# Designing a minibinder against a DUF4265 protein

Our target was a DUF4265 domain-containing protein from Micromonosporaceae, possibly a single domain of it.

Target sequence: MLWWRTRYHLWTRWKNGSLLDRGDVGDYDKVYFPLESGDGGPSGESMWAEKLDRGLYRLDNNGFFAKVSRGDVVRVRVKWPILEVVEVVDRKRRTVRISFELPWPNRAERQTIREAVEPQDGEIEWAQPNLLTISFPKGKDPYALLEGVLGENARILEVDSTG

The site combined an exposed strand and its glycine-rich loop with patches of aromatic residues, prolines and basic side chains. Against it we had a 67-residue minibinder.

Starting sequence: MTGLDEAYLAFEDYPYTLYENADGSKRLVVNVIPGEDPEDNIYVVLDFDKDDNLLSKRVAGPEEIFD

Here is the predicted structure of the unmutated complex.
Amino acid sequence: MLWWRTRYHLWTRWKNGSLLDRGDVGDYDKVYFPLESGDGGPSGESMWAEKLDRGLYRLDNNGFFAKVSRGDVVRVRVKWPILEVVEVVDRKRRTVRISFELPWPNRAERQTIREAVEPQDGEIEWAQPNLLTISFPKGKDPYALLEGVLGENARILEVDSTG
Amino acid sequence: MTGLDEAYLAFEDYPYTLYENADGSKRLVVNVIPGEDPEDNIYVVLDFDKDDNLLSKRVAGPEEIFD
Repeated sequence: MLWWRTRYHLWTRWKNGSLLDRGDVGDYDKVYFPLESGDGGPSGESMWAEKLDRGLYRLDNNGFFAKVSRGDVVRVRVKWPILEVVEVVDRKRRTVRISFELPWPNRAERQTIREAVEPQDGEIEWAQPNLLTISFPKGKDPYALLEGVLGENARILEVDSTG
Repeated sequence: MTGLDEAYLAFEDYPYTLYENADGSKRLVVNVIPGEDPEDNIYVVLDFDKDDNLLSKRVAGPEEIFD
């Protein structure tokens, strides 16, 4: 069980351009965000998080739908078989969520976006070929940083508040 | 234990997203094999009725799900 969790998590982080942390996989669990689905979006999303203390976890992913970013701290409740998030207790970054119409970005276009945002301390994650998240430090203006960066098929769906 | 609960346990090591329709039926989309690029991801899609009984399970690529 633990080796599957380790292997998948490390592989996903490596392929998304994150540095691999090969030694600390026992501290990671999946947490679940219940979401309001009134806008036609999903009603729930799971993501990886590092256990910090009794019921406290630090997120290791940007929320693709949940309004959270990598590095945020959440409180969970065990609701077997899941760890349900009940509160976001510390926010570190803002996440921008971007959808793409067909044709979806190719590898070169995705690399161009990465090269534009990483120097500004942007952290990129592709949820799926048509859904991109980029988190930035709170002091950054995502609209200004992304001006001219995204192609014609992109639409900014939302930007998290500075919480 | 519902069919949805069983799916949560079976896929606890994978990222997933749950969708719920107005009639209470649900779809769980699980990224089971991450690709080198996101268009190469392989998913398992599970559909459930309003009582969380599994109706179907299939392997899919992103163009079959998100288009």

The binder's first strand paired with target S43, G44 and S46. Its first helix lay against target W80 and P81, while an acidic loop and its second helix reached target W104, R107, R110 and P129.

All structures, and every call on whether binding rose, fell or held, were computed rather than measured. Each variant was compared with the baseline, the best design up to that point.

## 1. V32A

The predicted verdict on V32A was essentially unchanged binding. Neither valine nor alanine at this second-strand position made steady contact with the target, although binder E39 lost its packing against target P129. We kept valine.

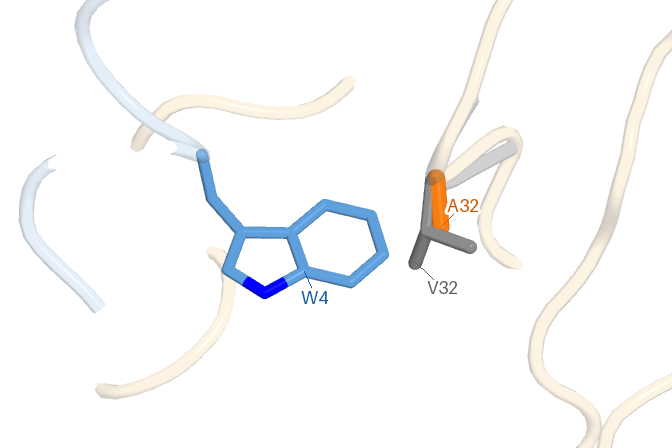
V32A near target W4, with the old side chain in gray, the new one in orange and the target in blue. In every panel, a dashed line is a polar contact in that particular model; the text goes by what most predictions agree on, which may be fewer bonds.

## 2. P34R

When the binder took on P34R, the result was a predicted loss of binding. This loop proline had rested against target Y8, and with arginine the binder could not be placed reliably. A compact ring may have suited that aromatic surface better than a long, charged chain. Proline stayed.

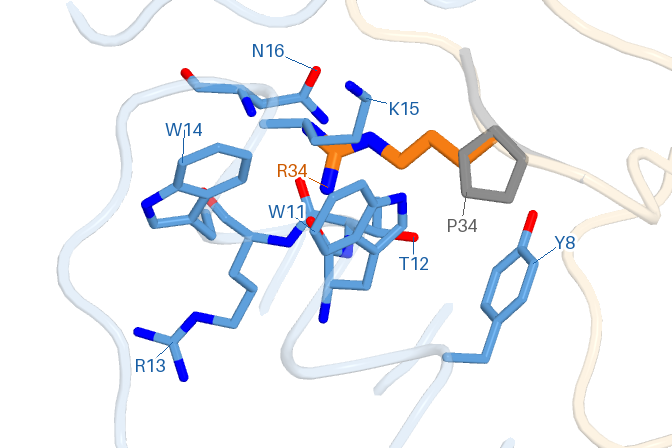
P34R laid onto the earlier pose, with target residues including Y8, W11, T12 and K15.

## 3. T17N

Predicted affinity after T17N was reduced. Threonine, in the first strand, had touched target P42 and F65, whereas the variant gave no trustworthy pose. Asparagine is more polar and less inclined to form strands, either of which could explain the loss. We kept threonine.

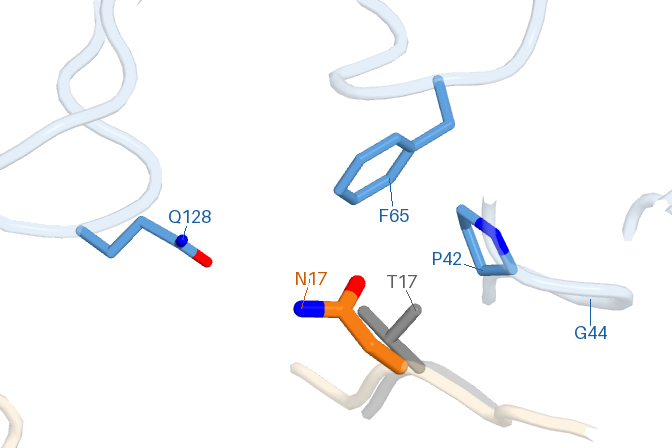
T17N laid onto the earlier pose, beside target P42, G44, F65 and Q128.

## 4. L18F

Our model estimated that L18F diminished binding. Leucine's backbone had hydrogen-bonded to the backbones of target S43 and G44; with phenylalanine, the docking was uncertain. Those bonds did not explain a side-chain preference, though a bulky ring might have disturbed the strand pairing. The mutation was dropped.

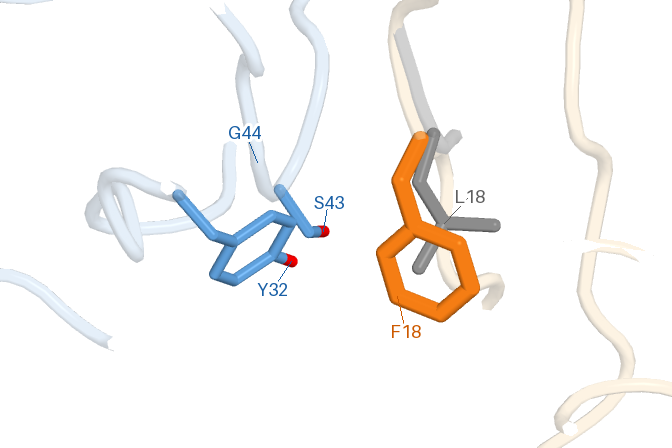
L18F with target Y32, S43 and G44.

## 5. Y16M

Following Y16M, computed binding was reduced. This first-strand tyrosine had lain against target Y32 and S46 and hydrogen-bonded to S46 through the backbone. The variant had no dependable pose, perhaps because flexible methionine could not replace a flat aromatic face. Tyrosine remained.

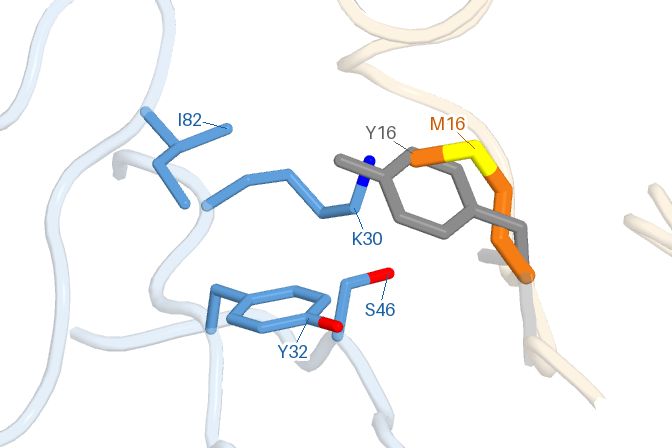
Y16M laid onto the earlier pose, with target K30, Y32, S46 and I82.

## 6. A22K/G35E

The A22K/G35E variant was predicted to engage the target more strongly than the baseline did. Neither loop position had made steady contact before. Afterward, binder K22 still made none and E35 only grazed target W14, so the contacts left the gain unexplained. Neither mutation could take the credit alone, and both entered the baseline.

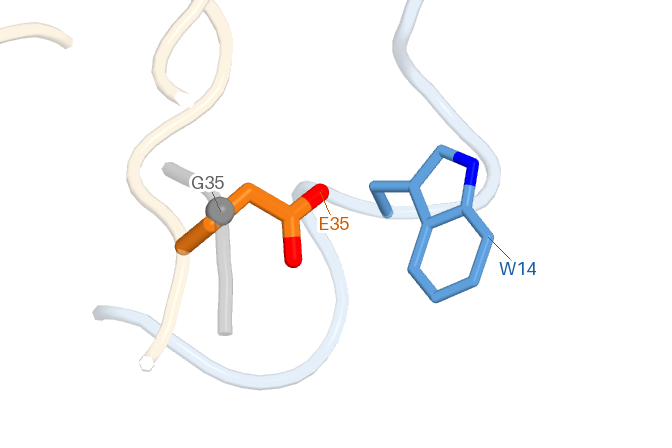
G35E near target W14, with the old binder laid onto the new pose.

## 7. E12S

The computed verdict on E12S was greatly reduced binding. This loop glutamate had made a backbone hydrogen bond to target K30, and the variant could not be positioned with confidence. Serine can make the same bond, so that contact did not account for so large a loss. We kept glutamate.

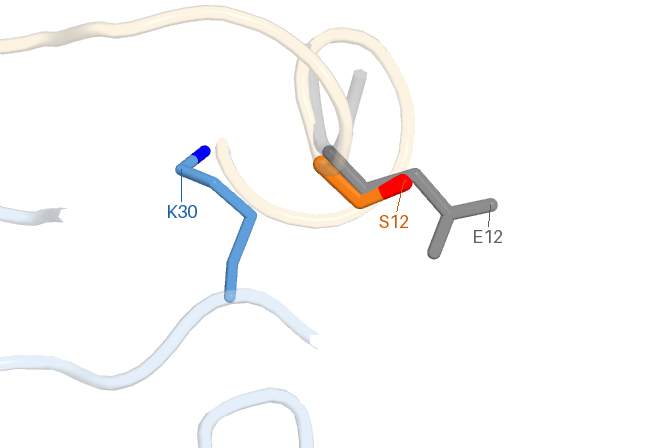
E12S laid onto the earlier pose, near target K30.

## 8. E20K

When the binder took on E20K, the result was a large predicted improvement in binding. Glutamate had only brushed target S43, but lysine paired its backbone with those of target G40 and G41, extending the first strand's hydrogen bonding. The pose shifted: binder Y8 met target Y32, binder Y19 met target G41, and binder K22 gained a backbone hydrogen bond to target D39.

Because lysine's bonds came from its backbone, the side chain probably helped indirectly, perhaps by removing a negative charge near target D39. This became the baseline.

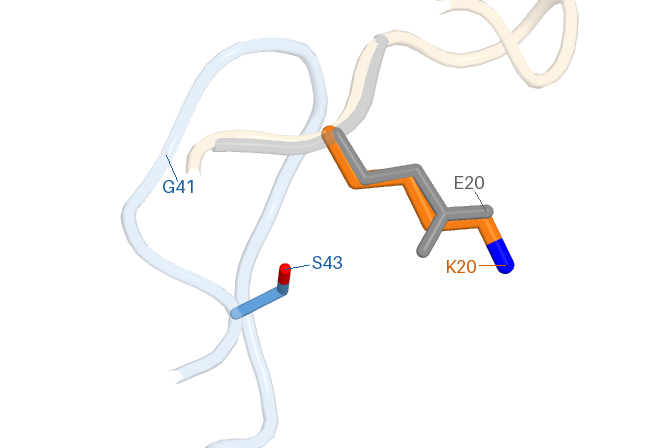
E20K with target G41 and S43, the old binder laid onto the new pose.

## 9. P15L

Modelled affinity after P15L was improved. Proline, just before the first strand, had touched target Y8; leucine instead reached target K30, S46, M47 and W48, plausibly burying more hydrophobic surface. Binder D13 and Y16 also gained packing against target R5 and K30, respectively, and binder E35 formed a salt bridge with target K15. We carried leucine forward.

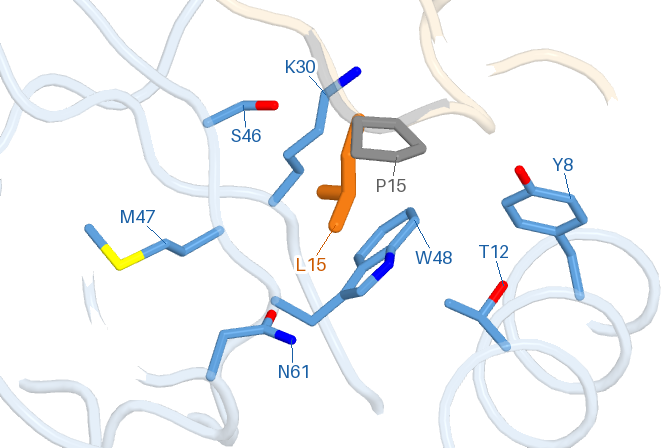
P15L among target residues including Y8, K30, S46, M47 and W48.

## 10. L15I/E63Y

Our model estimated that L15I/E63Y diminished binding. Isoleucine retained contact with target K30, M47 and W48 but lost S46, while tyrosine in the second helix lay against target W104, as glutamate had.

Elsewhere, the binder gained contacts with target R107 and A127 but gave up packing against W4 and salt bridges to R5 and K15. Isoleucine's branching may have fitted less well, but the two mutations were not separated. Neither was kept.

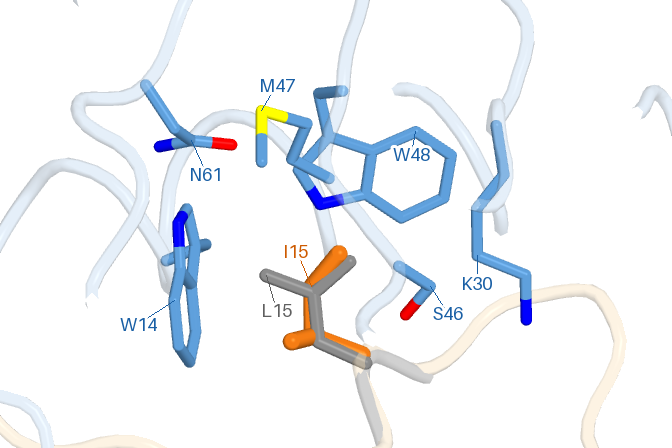
L15I among target residues including K30, S46, M47 and W48.

## 11. T17I

Following T17I, predicted binding was about the same. Both side chains lay against target F65, although the binder lost some packing elsewhere, at target R5 and P129. Taken with T17N, this suggested that a beta-branched shape with some nonpolar surface mattered more than the hydroxyl. The baseline stood.

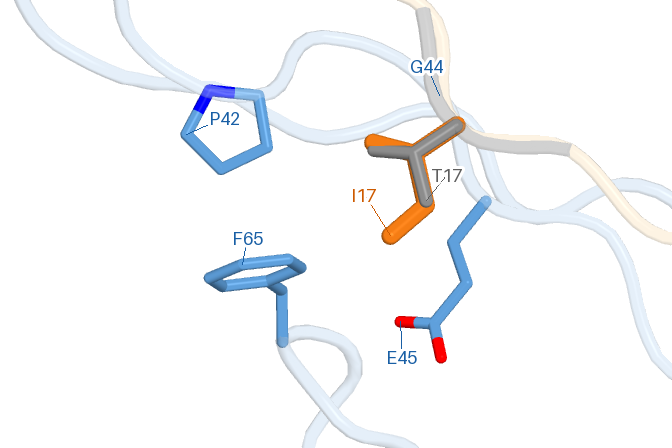
T17I with target P42, G44, E45 and F65.

## 12. K22A

The K22A variant was expected to engage the target about as strongly as the baseline did. Lysine's packing against target D39 gave way to a backbone hydrogen bond, and binder E12 and D13 lost contacts with target R5. The lysine seemed dispensable here, though the pose had shifted since its introduction. It stayed in the baseline.

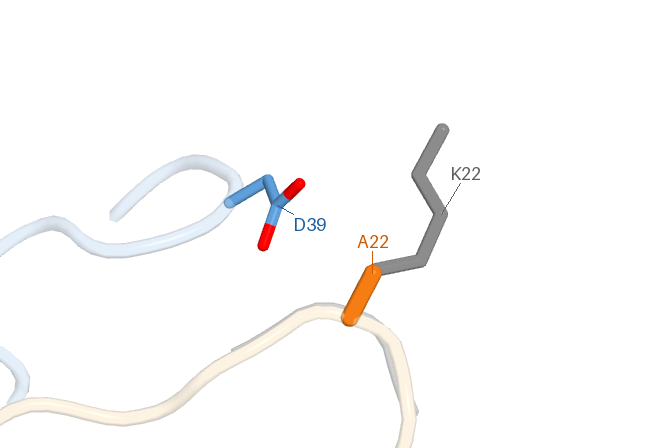
K22A beside target D39.

## 13. E35S

The modelled verdict on E35S was roughly unchanged binding. Glutamate had formed a salt bridge with target K15, and serine made no lasting contact. Charge pairs on loops often contribute little because water competes for both partners, which may have applied here. We kept glutamate.

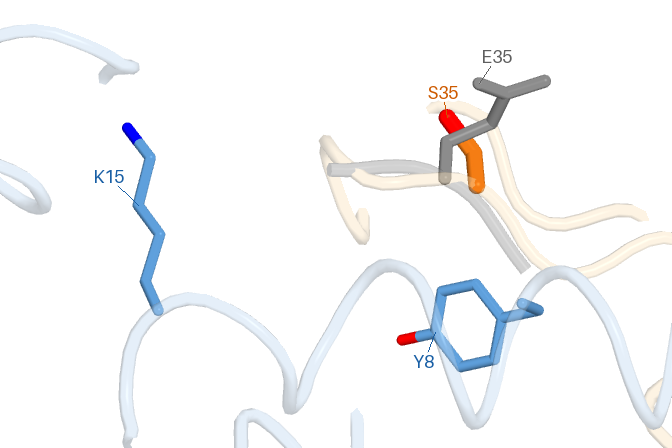
E35S near target Y8 and K15.

## 14. E39Q

When the binder took on E39Q, the result was no real change in predicted binding. This loop position lost its salt bridge to target R110 and kept its contact with P129, while gaining packing against W104 and a hydrogen bond to the P105 backbone. Binder D37 also lost its bridge to target R107. Gains and losses may have cancelled, and the baseline stood.

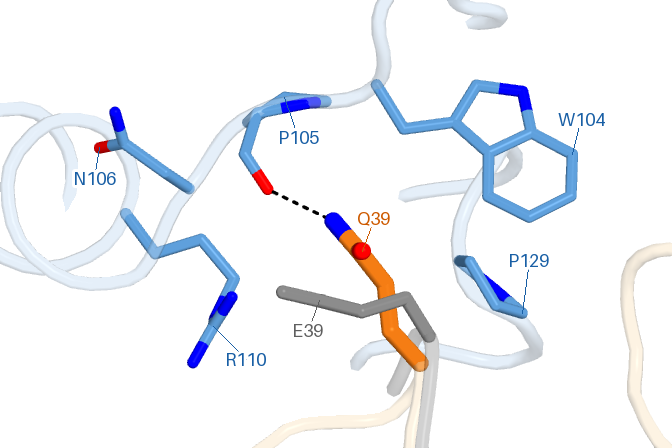
E39Q with target W104, P105, N106, R110 and P129.

## 15. E12S

Computed affinity after E12S, now made on the newer baseline, was about unchanged. Serine preserved the backbone hydrogen bond to target K30 but lost glutamate's packing and salt bridge with target R5. The bridge from binder E35 to target K15 went too.

The same mutation had been very costly in variant 7. Presumably the interface gained since then, through E20K and P15L, made the design more tolerant. Glutamate was retained.

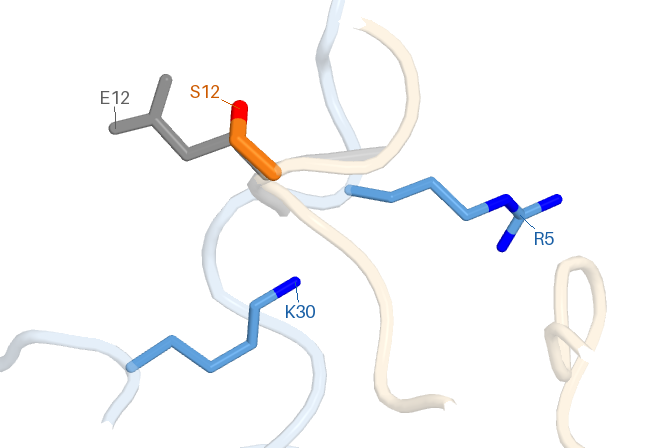
E12S with target R5 and K30.

## 16. L9M

Our model estimated that L9M did not appreciably change binding. From the first helix, both side chains covered target W80 and P81, suggesting that this patch accepted either of two similarly sized hydrophobic residues. Leucine stayed.

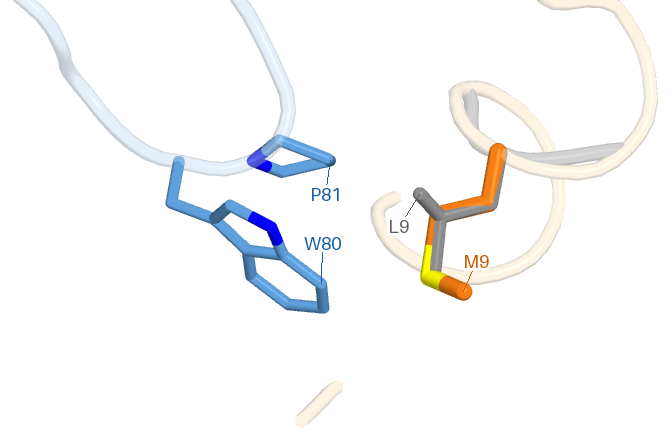
L9M beside target W80 and P81.

## 17. L18K

Following L18K, modelled binding was essentially unaltered. The backbone hydrogen bonds to target S43 and G44 survived, although binder E12 and D13 lost contacts with target R5. Since lysine was tolerated where phenylalanine had not been, shape may have mattered more than hydrophobicity, but the baselines also differed. We kept leucine.

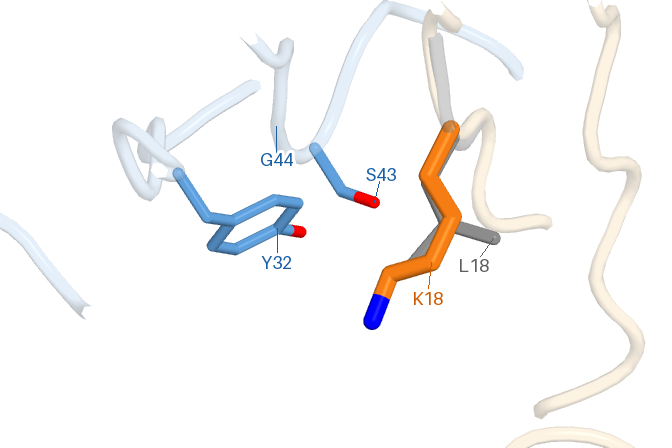
L18K with target Y32, S43 and G44.

## 18. Y8R

The Y8R variant was predicted to engage the target about as strongly as the baseline did. In the binder's first helix, arginine preserved tyrosine's contacts with target P81 and I82 and added Y32, while binder D13 lost its packing against target W4 and R5. Arginine's long chain and flat tip may have stood in for the ring. The mutation was not adopted.

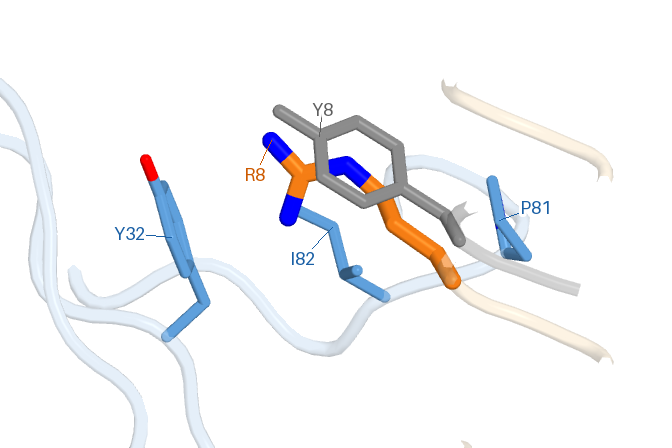
Binder mutation Y8R with target Y32, P81 and I82.

## What this target wanted from a binder

The best design was variant 9, carrying P15L/E20K/A22K/G35E. It was predicted to bind far better than the starting design, with a confidently modelled interface.

Final sequence: MTGLDEAYLAFEDYLYTLYKNKDGSKRLVVNVIPEEDPEDNIYVVLDFDKDDNLLSKRVAGPEEIFD

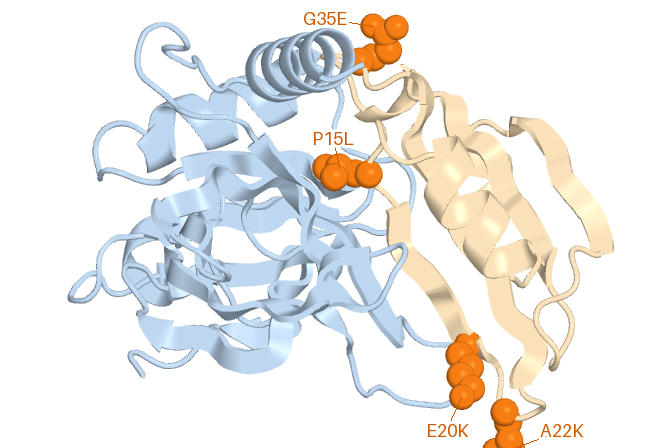
The final complex, with the target in pale blue, the binder in pale orange and the side chains that differ from the start as orange spheres.

The predictions favored a binder built around strand pairing, with the backbones of positions 16, 18 and 20 bonded along the target from S46 to G40. Along that stretch they preferred leucine at 15 against target M47 and W48, tyrosine at 16, threonine or isoleucine at 17, and leucine or lysine at 18. The largest gain came from lysine in place of glutamate at 20.

Around the strand, the favored design set binder P34 against target Y8, W11 and T12. It covered the target's W80 to I82 patch with tyrosine at binder position 8 and leucine at 9, where arginine and methionine, respectively, also served. Binder P38, P62 and F66 gathered around target P129, though they were never varied.

The predictions argued against P34R, T17N, L18F, Y16M and the L15I/E63Y pair, and against E12S on the earlier interface. Once the strand pairing and its neighboring packing had grown, several peripheral salt bridges could be lost at little predicted cost.